Researcher: The target is a winged helix-turn-helix domain-containing protein from Prevotellaceae, possibly just one domain of it. The site spans helices, a loop and neighbouring strands, and the binder is an antibody Fv, numbered sequentially along each chain.

Target: MTLEEKAGTLAGKVWEFLNAAGAANEKEIMKGIKVRRSTEFYLAIGWLLREGKLNIAGKDDNLTFSLK

Starting design: VH: EVQLVQSGAEVKKPGASVKVSCKASGYDFTKYFMHWVRQAPGQGLEWIGGILASFDLKIYRRKFQGRVTMTADTSTSTVYMELSSLRSEDTAVYYCARQLKSYFDYWGQGTLVTVSS VL: DVQVTQSPSSLSASVGDRVTITCRSSQSLDDEILNLYFSWYLHKPGKAPQLLIYEVSKRASGVPDRFSGSGSGTDFTLTISSLQPEDFATYYCMQRNFGSTTFGQGTKVEIK

Modeller: Every structure and outcome here is a computed prediction, not an experimental measurement. At the start, heavy Phe55 and Leu57 in CDR-H2 lie against the target's helices around Phe17. The light chain meets target Ala23, Ala24 and Glu28 and reaches the strands at Ala57 and Thr64. Each candidate is built on, and compared with, the best design so far, called the reference.

Researcher: Which binds more strongly, heavy Lys58Ala + light Phe98Leu or the starting design?

Modeller: The candidate is predicted to be stronger and becomes the reference. In CDR-L3, light Phe98 rests on target Ala24 and Glu28, whereas leucine meets Asn25. Heavy Ala58 grazes target Lys31, where lysine has no steady contact, and heavy Leu52 gains target Phe17. A better-fitting leucine or less positive charge near target Lys31 could each help.

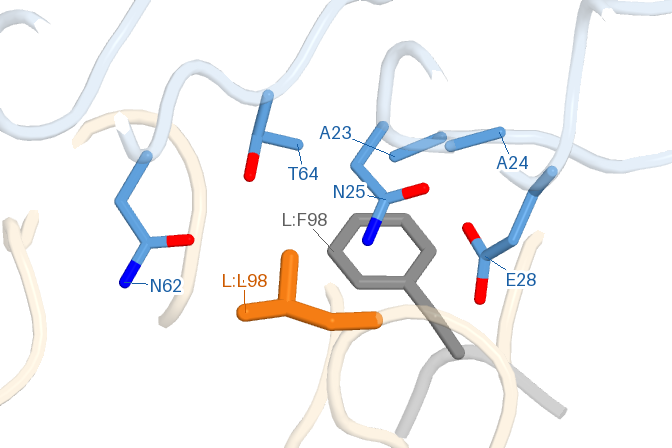
Light Phe98Leu near target Ala24, Asn25 and Glu28, with the old side chain gray, the new one orange and target residues blue. Each close-up shows one of several predicted models, with close polar atoms joined by dashes; only those that persist from model to model count as bonds in the text.

Researcher: Does heavy Leu57Gln + heavy Ala58Asp strengthen the hold on the target?

Modeller: No, predicted binding gets far weaker. In the reference, heavy Leu57 lies against target Phe17 and Lys31, and heavy Ala58 brushes that lysine. The candidate cannot be placed reliably, so its contacts are unknown, but losing a hydrophobic partner for the target's ring is a plausible cost.

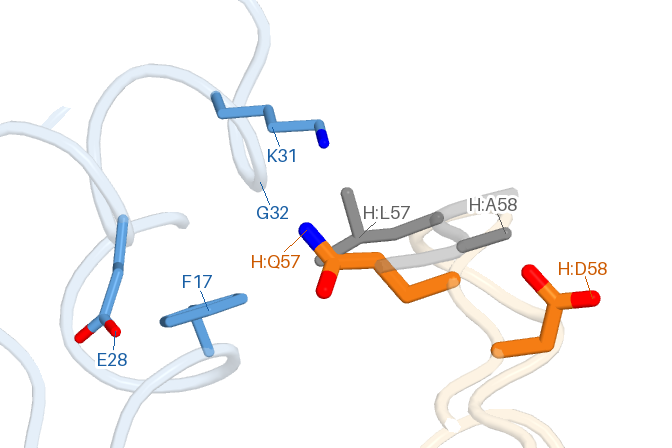
Heavy Leu57Gln + heavy Ala58Asp beside target Phe17, Glu28, Lys31 and Gly32.

Researcher: Which way does heavy Ile59Thr + light Arg96Thr shift affinity?

Modeller: Downward, in the prediction. Heavy Ile59 grazes target Lys31 and light Arg96 hydrogen-bonds to the backbone of target Ala23, while neither threonine keeps a steady contact. Heavy Phe55 also loses its backbone hydrogen bond to target Lys34, and heavy Leu57 its packing on target Lys31. Either substitution could be responsible.

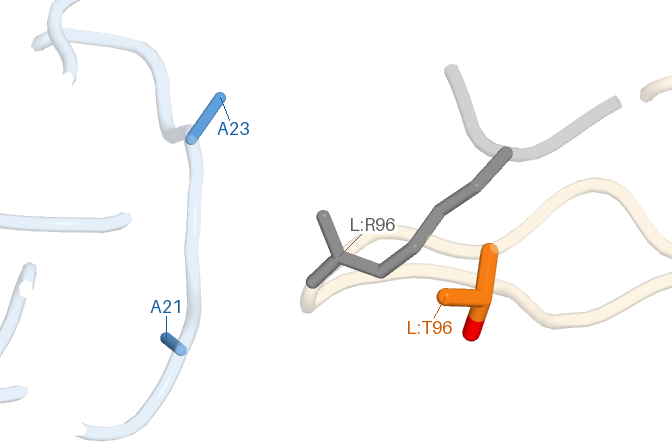
Light Arg96Thr near target Ala21 and Ala23.

Researcher: With light Gly99Ser, would binding suffer?

Modeller: No, it is predicted to improve, and this becomes the reference. Serine keeps glycine's backbone hydrogen bond to target Glu28 and adds one from its side chain. A small hydroxyl suits a carboxylate partner, which probably explains the gain. Heavy Gln99 also picks up a hydrogen bond to the backbone of target Ala20.

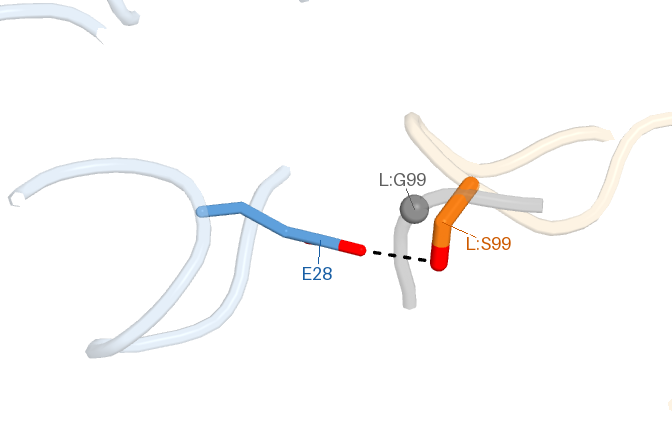
Light Gly99Ser beside target Glu28.

Researcher: How does heavy Phe55Trp + heavy Leu57Val rank against the reference?

Modeller: The reference is predicted to bind far more strongly. Heavy Trp55 keeps phenylalanine's contacts with target Glu16, Phe17, Ile33 and Lys34, and adds Lys13. The shorter heavy Val57 meets target Gly32 instead of Phe17 and Lys31. Extra bulk or lost reach could each hurt, and this pair cannot separate them.

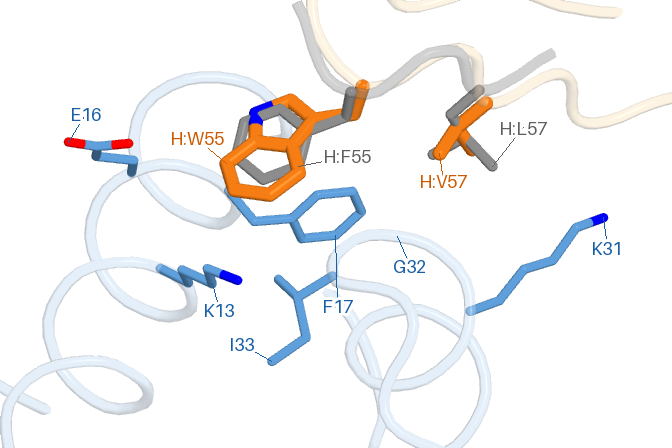
Heavy Phe55Trp + heavy Leu57Val among target Lys13, Glu16, Phe17, Lys31 and Gly32.

Researcher: Does light Ser99His strengthen binding?

Modeller: No, modelled binding weakens. Histidine still hydrogen-bonds to target Glu28 and rests against it, but the backbone hydrogen bond disappears. The larger ring may keep the loop from approaching closely enough to make both.

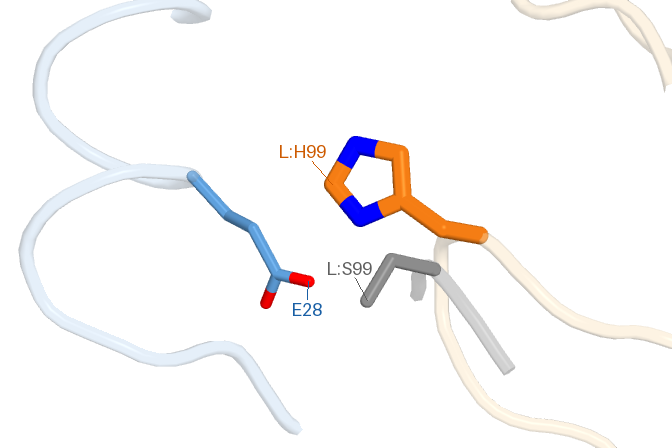
Light Ser99His next to target Glu28.

Researcher: Where does affinity go with heavy Leu57Gln + light Leu98Asn?

Modeller: It is expected to drop sharply. In the reference, heavy Leu57 covers target Phe17 and Lys31, and light Leu98 now rests on target Glu28. No dependable bound arrangement emerges for the candidate. Swapping both leucines for polar amides presumably sacrifices packing, though each one's share is unknown.

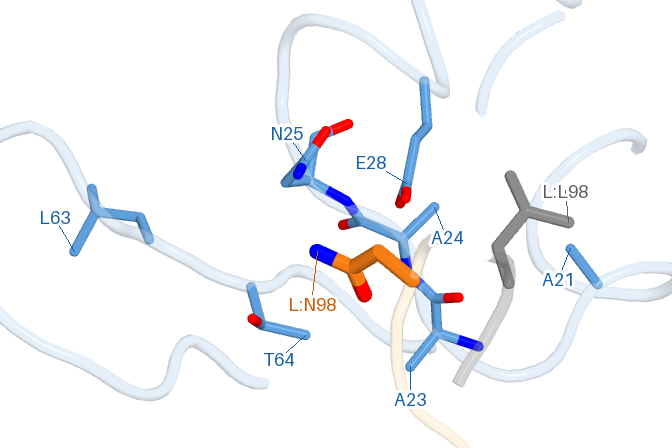
Light Leu98Asn, overlaid on the reference pose, near target Ala24, Asn25 and Glu28.

Researcher: Would binding suffer with heavy Leu57Asp alone?

Modeller: Yes, severely, according to the prediction. The candidate's position on the target is uncertain, but the loss belongs to this one substitution. Aspartate is short and charged, and probably cannot replace leucine's hydrophobic contact with target Phe17 and the hydrocarbon stem of Lys31.

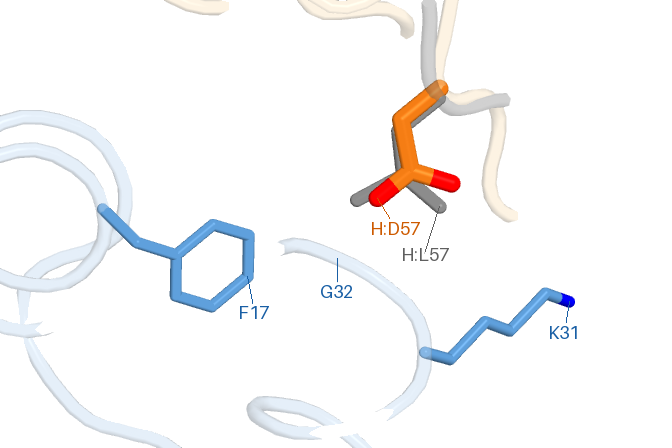
Heavy Leu57Asp, overlaid on the reference pose, near target Phe17, Lys31 and Gly32.

Researcher: Which is stronger, heavy Leu57Glu or the reference?

Modeller: The reference, by a wide computed margin. Again there is no trustworthy placement to compare with leucine's contacts on target Phe17 and Lys31. Glutamate reaches farther than aspartate, so length alone seems not to be the problem. The position appears to need a nonpolar side chain despite the nearby target lysines.

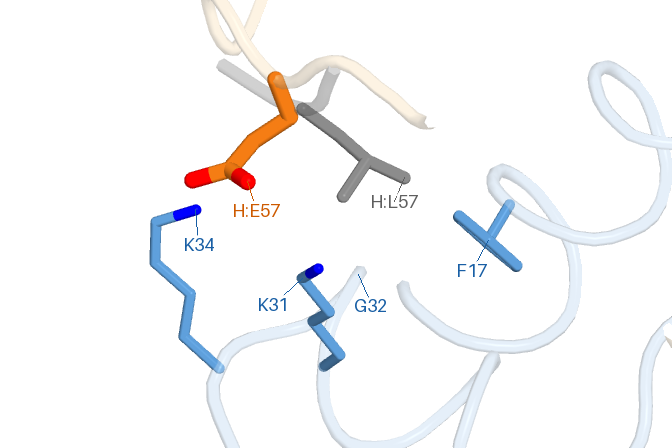
Heavy Leu57Glu, overlaid on the reference pose, near target Phe17, Lys31 and Lys34.

Researcher: Does light Tyr37Ser + light Arg96Phe tighten the hold?

Modeller: Yes, predicted binding strengthens greatly, and both substitutions enter the reference. Light Tyr37 in CDR-L1 covers target Gly22 and Ala23 and hydrogen-bonds to the Gly22 backbone, while serine makes no lasting contact. Light Arg96 by now only grazes target Ala21, and phenylalanine grazes both Ala21 and Ala23. Light Leu98 gains packing on target Ala21.

These contacts do not explain so large a gain. Removing a bulky ring and a charge may let the light chain settle against this alanine-rich stretch, but neither substitution can be credited alone.

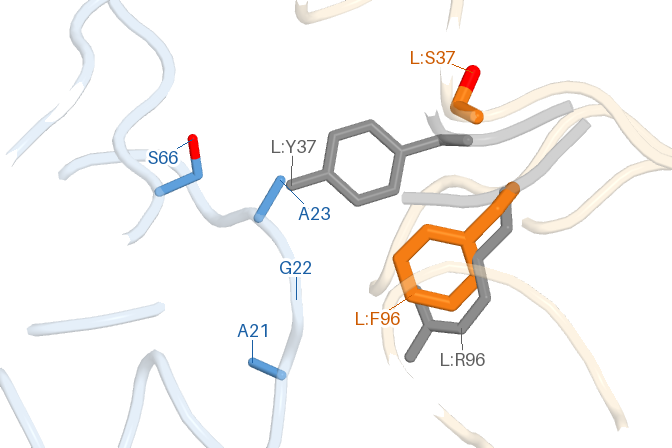
Light Tyr37Ser + light Arg96Phe around target Ala21, Gly22 and Ala23.

Researcher: In which direction does heavy Lys101Asn + heavy Ser102Tyr move affinity?

Modeller: Neither; predicted affinity is about unchanged, so the reference stays. In CDR-H3, heavy Asn101 skims target Ala21 and Gly22 just as lysine does. Heavy Tyr102 turns serine's faint contact with target Gly22 and Ala23 into packing, and light Ile33 gains target Ser66, without evident benefit.

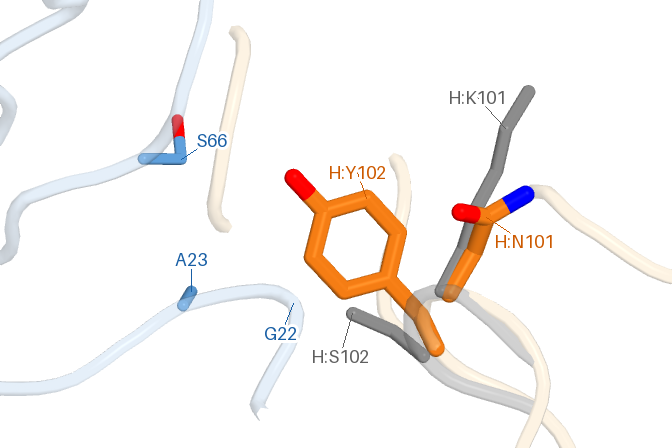
Heavy Lys101Asn + heavy Ser102Tyr near target Gly22, Ala23 and Ser66.

Researcher: Would heavy Ser102Tyr + light Asp31Glu harm binding?

Modeller: No, it is expected to hold steady, and the reference is kept. Heavy Tyr102 settles on target Gly22, which serine only brushes. Light Glu31 gives up aspartate's contact with target Ala57, while light Ile33 and Leu34 lose target Asn55 and Thr64, respectively. Either these strand contacts matter little or the tyrosine offsets their loss.

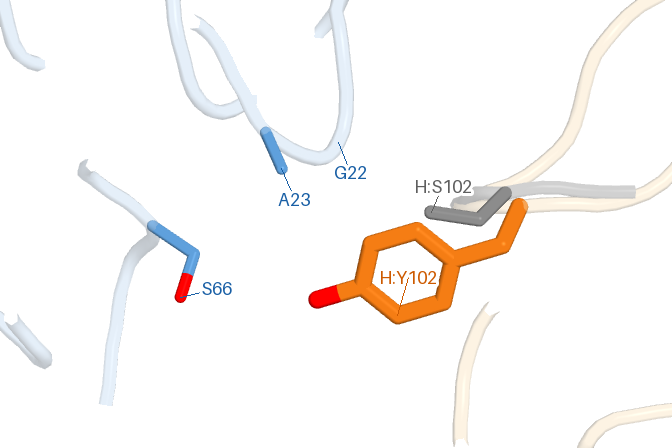
Heavy Ser102Tyr beside target Gly22, Ala23 and Ser66.

Researcher: How does light Asp31Tyr + light Ser99Lys compare with the reference?

Modeller: The reference binds more strongly in the prediction. Light Tyr31 keeps target Ala57 and adds Gly58. Light Lys99 leans on target Glu28 but loses both of serine's hydrogen bonds and shows no salt bridge. Heavy Leu57 also loses target Gly32, and light Ile33 loses target Asn55. The missing bonds are a likely cause, echoing the histidine result, though lysine is not tested alone.

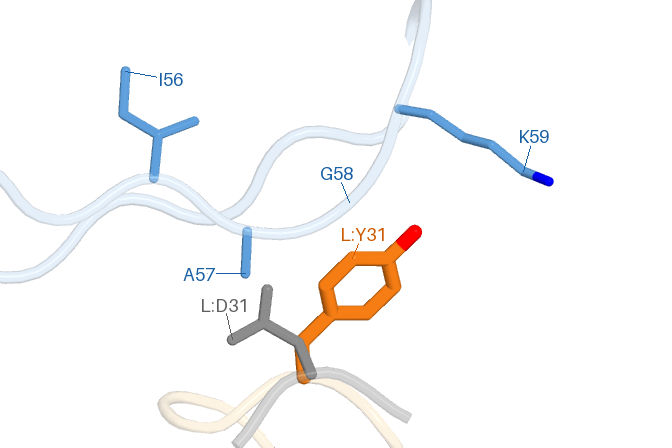
Light Asp31Tyr near target Ile56, Ala57, Gly58 and Lys59.

Researcher: Does light Ile33Thr strengthen the interaction?

Modeller: No, computed binding stays roughly where it is, and isoleucine is retained. The contact moves from target Asn55 to Ala57. This part of CDR-L1 seems to tolerate a smaller, more polar side chain.

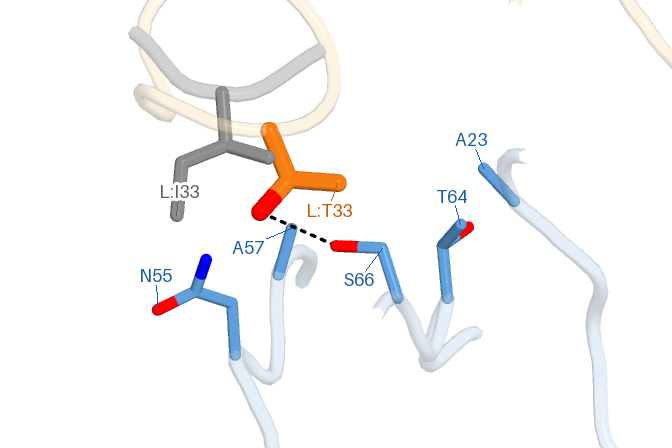
Light Ile33Thr near target Asn55, Ala57 and Thr64.

Researcher: Which way does heavy Phe55Trp + light Leu98His move affinity?

Modeller: Steeply downward, as modelled. Heavy Trp55 spreads beyond target Glu16 and Phe17 to Lys13, Gly32 and Ile33, but loses the backbone bond to Lys34. Light His98 keeps target Phe17 and Glu28 and trades Ala21 for Ala24. Heavy Phe33, heavy Leu52 and light Asp31 lose target Ala20, Phe17 and Ala57, respectively, suggesting a wider disturbance of the fit.

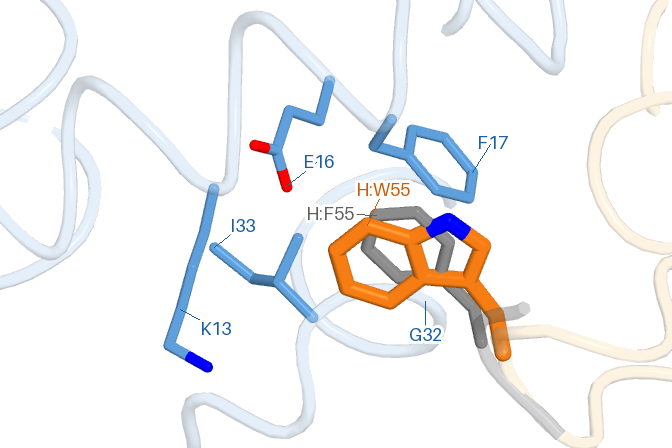
Heavy Phe55Trp among target Lys13, Glu16, Phe17, Gly32 and Ile33.

Researcher: Would binding suffer from heavy Phe55Trp by itself?

Modeller: Yes, the predicted loss is large. Tryptophan keeps target Glu16, Phe17 and the backbone bond to Lys34 while adding Lys13, Gly32 and Ile33, so the contacts do not explain it. Perhaps the larger ring fits only with strain. This substitution could account for both earlier losses that include it, leaving the effects of heavy Leu57Val and light Leu98His unresolved.

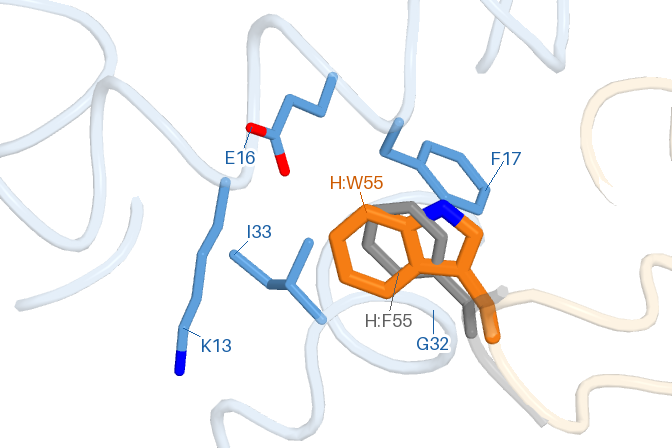
Heavy Phe55Trp beside target Lys13, Glu16, Phe17, Gly32 and Ile33.

Researcher: Which binds more strongly, heavy Leu57Asp + light Leu98Met or the reference?

Modeller: The reference is predicted to be far stronger. Light Met98 preserves leucine's contacts with target Phe17, Ala21 and Glu28. Heavy Asp57 keeps target Gly32 and forms a salt bridge with target Lys31, which also gains a backbone hydrogen bond with heavy Ala58. However, the aspartate no longer reaches target Phe17. Given its poor showing alone, the new polar bonds apparently cannot repay the lost hydrophobic packing.

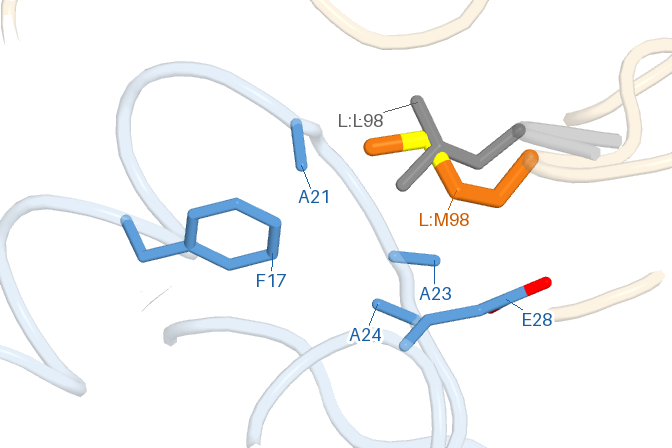
Light Leu98Met near target Phe17, Ala21 and Glu28.

Researcher: Which design is best overall?

Modeller: The one carrying heavy Lys58Ala + light Tyr37Ser + light Arg96Phe + light Phe98Leu + light Gly99Ser. It is predicted to bind far better than the start, with a confidently modelled interface.

Final design: VH: EVQLVQSGAEVKKPGASVKVSCKASGYDFTKYFMHWVRQAPGQGLEWIGGILASFDLAIYRRKFQGRVTMTADTSTSTVYMELSSLRSEDTAVYYCARQLKSYFDYWGQGTLVTVSS VL: DVQVTQSPSSLSASVGDRVTITCRSSQSLDDEILNLSFSWYLHKPGKAPQLLIYEVSKRASGVPDRFSGSGSGTDFTLTISSLQPEDFATYYCMQFNLSSTTFGQGTKVEIK

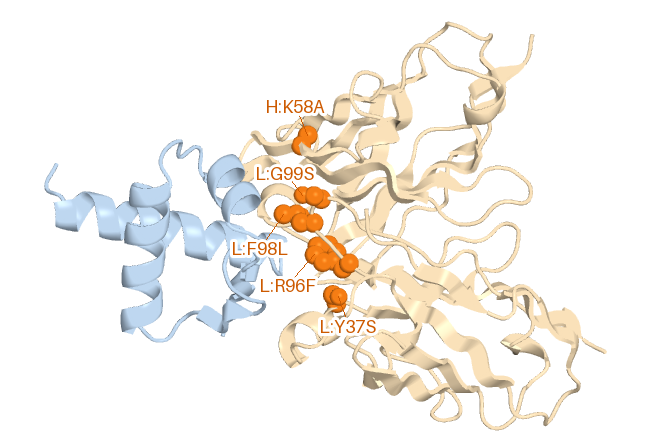
The whole final complex, with the target pale blue, the binder pale orange and side chains that differ from the start as orange spheres.

Researcher: What does this target want from a binder?

Modeller: The predictions favor a hydrophobic cluster around target Phe17, Ala20 and Ala21, supplied by heavy Phe33, Leu52, Phe55 and Leu57 and light Leu98. Hydrogen bonds flank it, from heavy Gln99 to the backbone of target Ala21 and from the heavy Phe55 backbone to target Lys34. Target Glu28 is best served by a small donor, light Ser99, which bonds through both backbone and side chain. Light Ser37 and Phe96 are favored as a pair near the target's loop, while the strand contacts look more forgiving.

The predictions argue against acidic residues, and probably other polar ones, at heavy 57, tryptophan at heavy 55, and large side chains at light 99. They favor preserving the fit around target Phe17 over adding contacts or a salt bridge at its expense.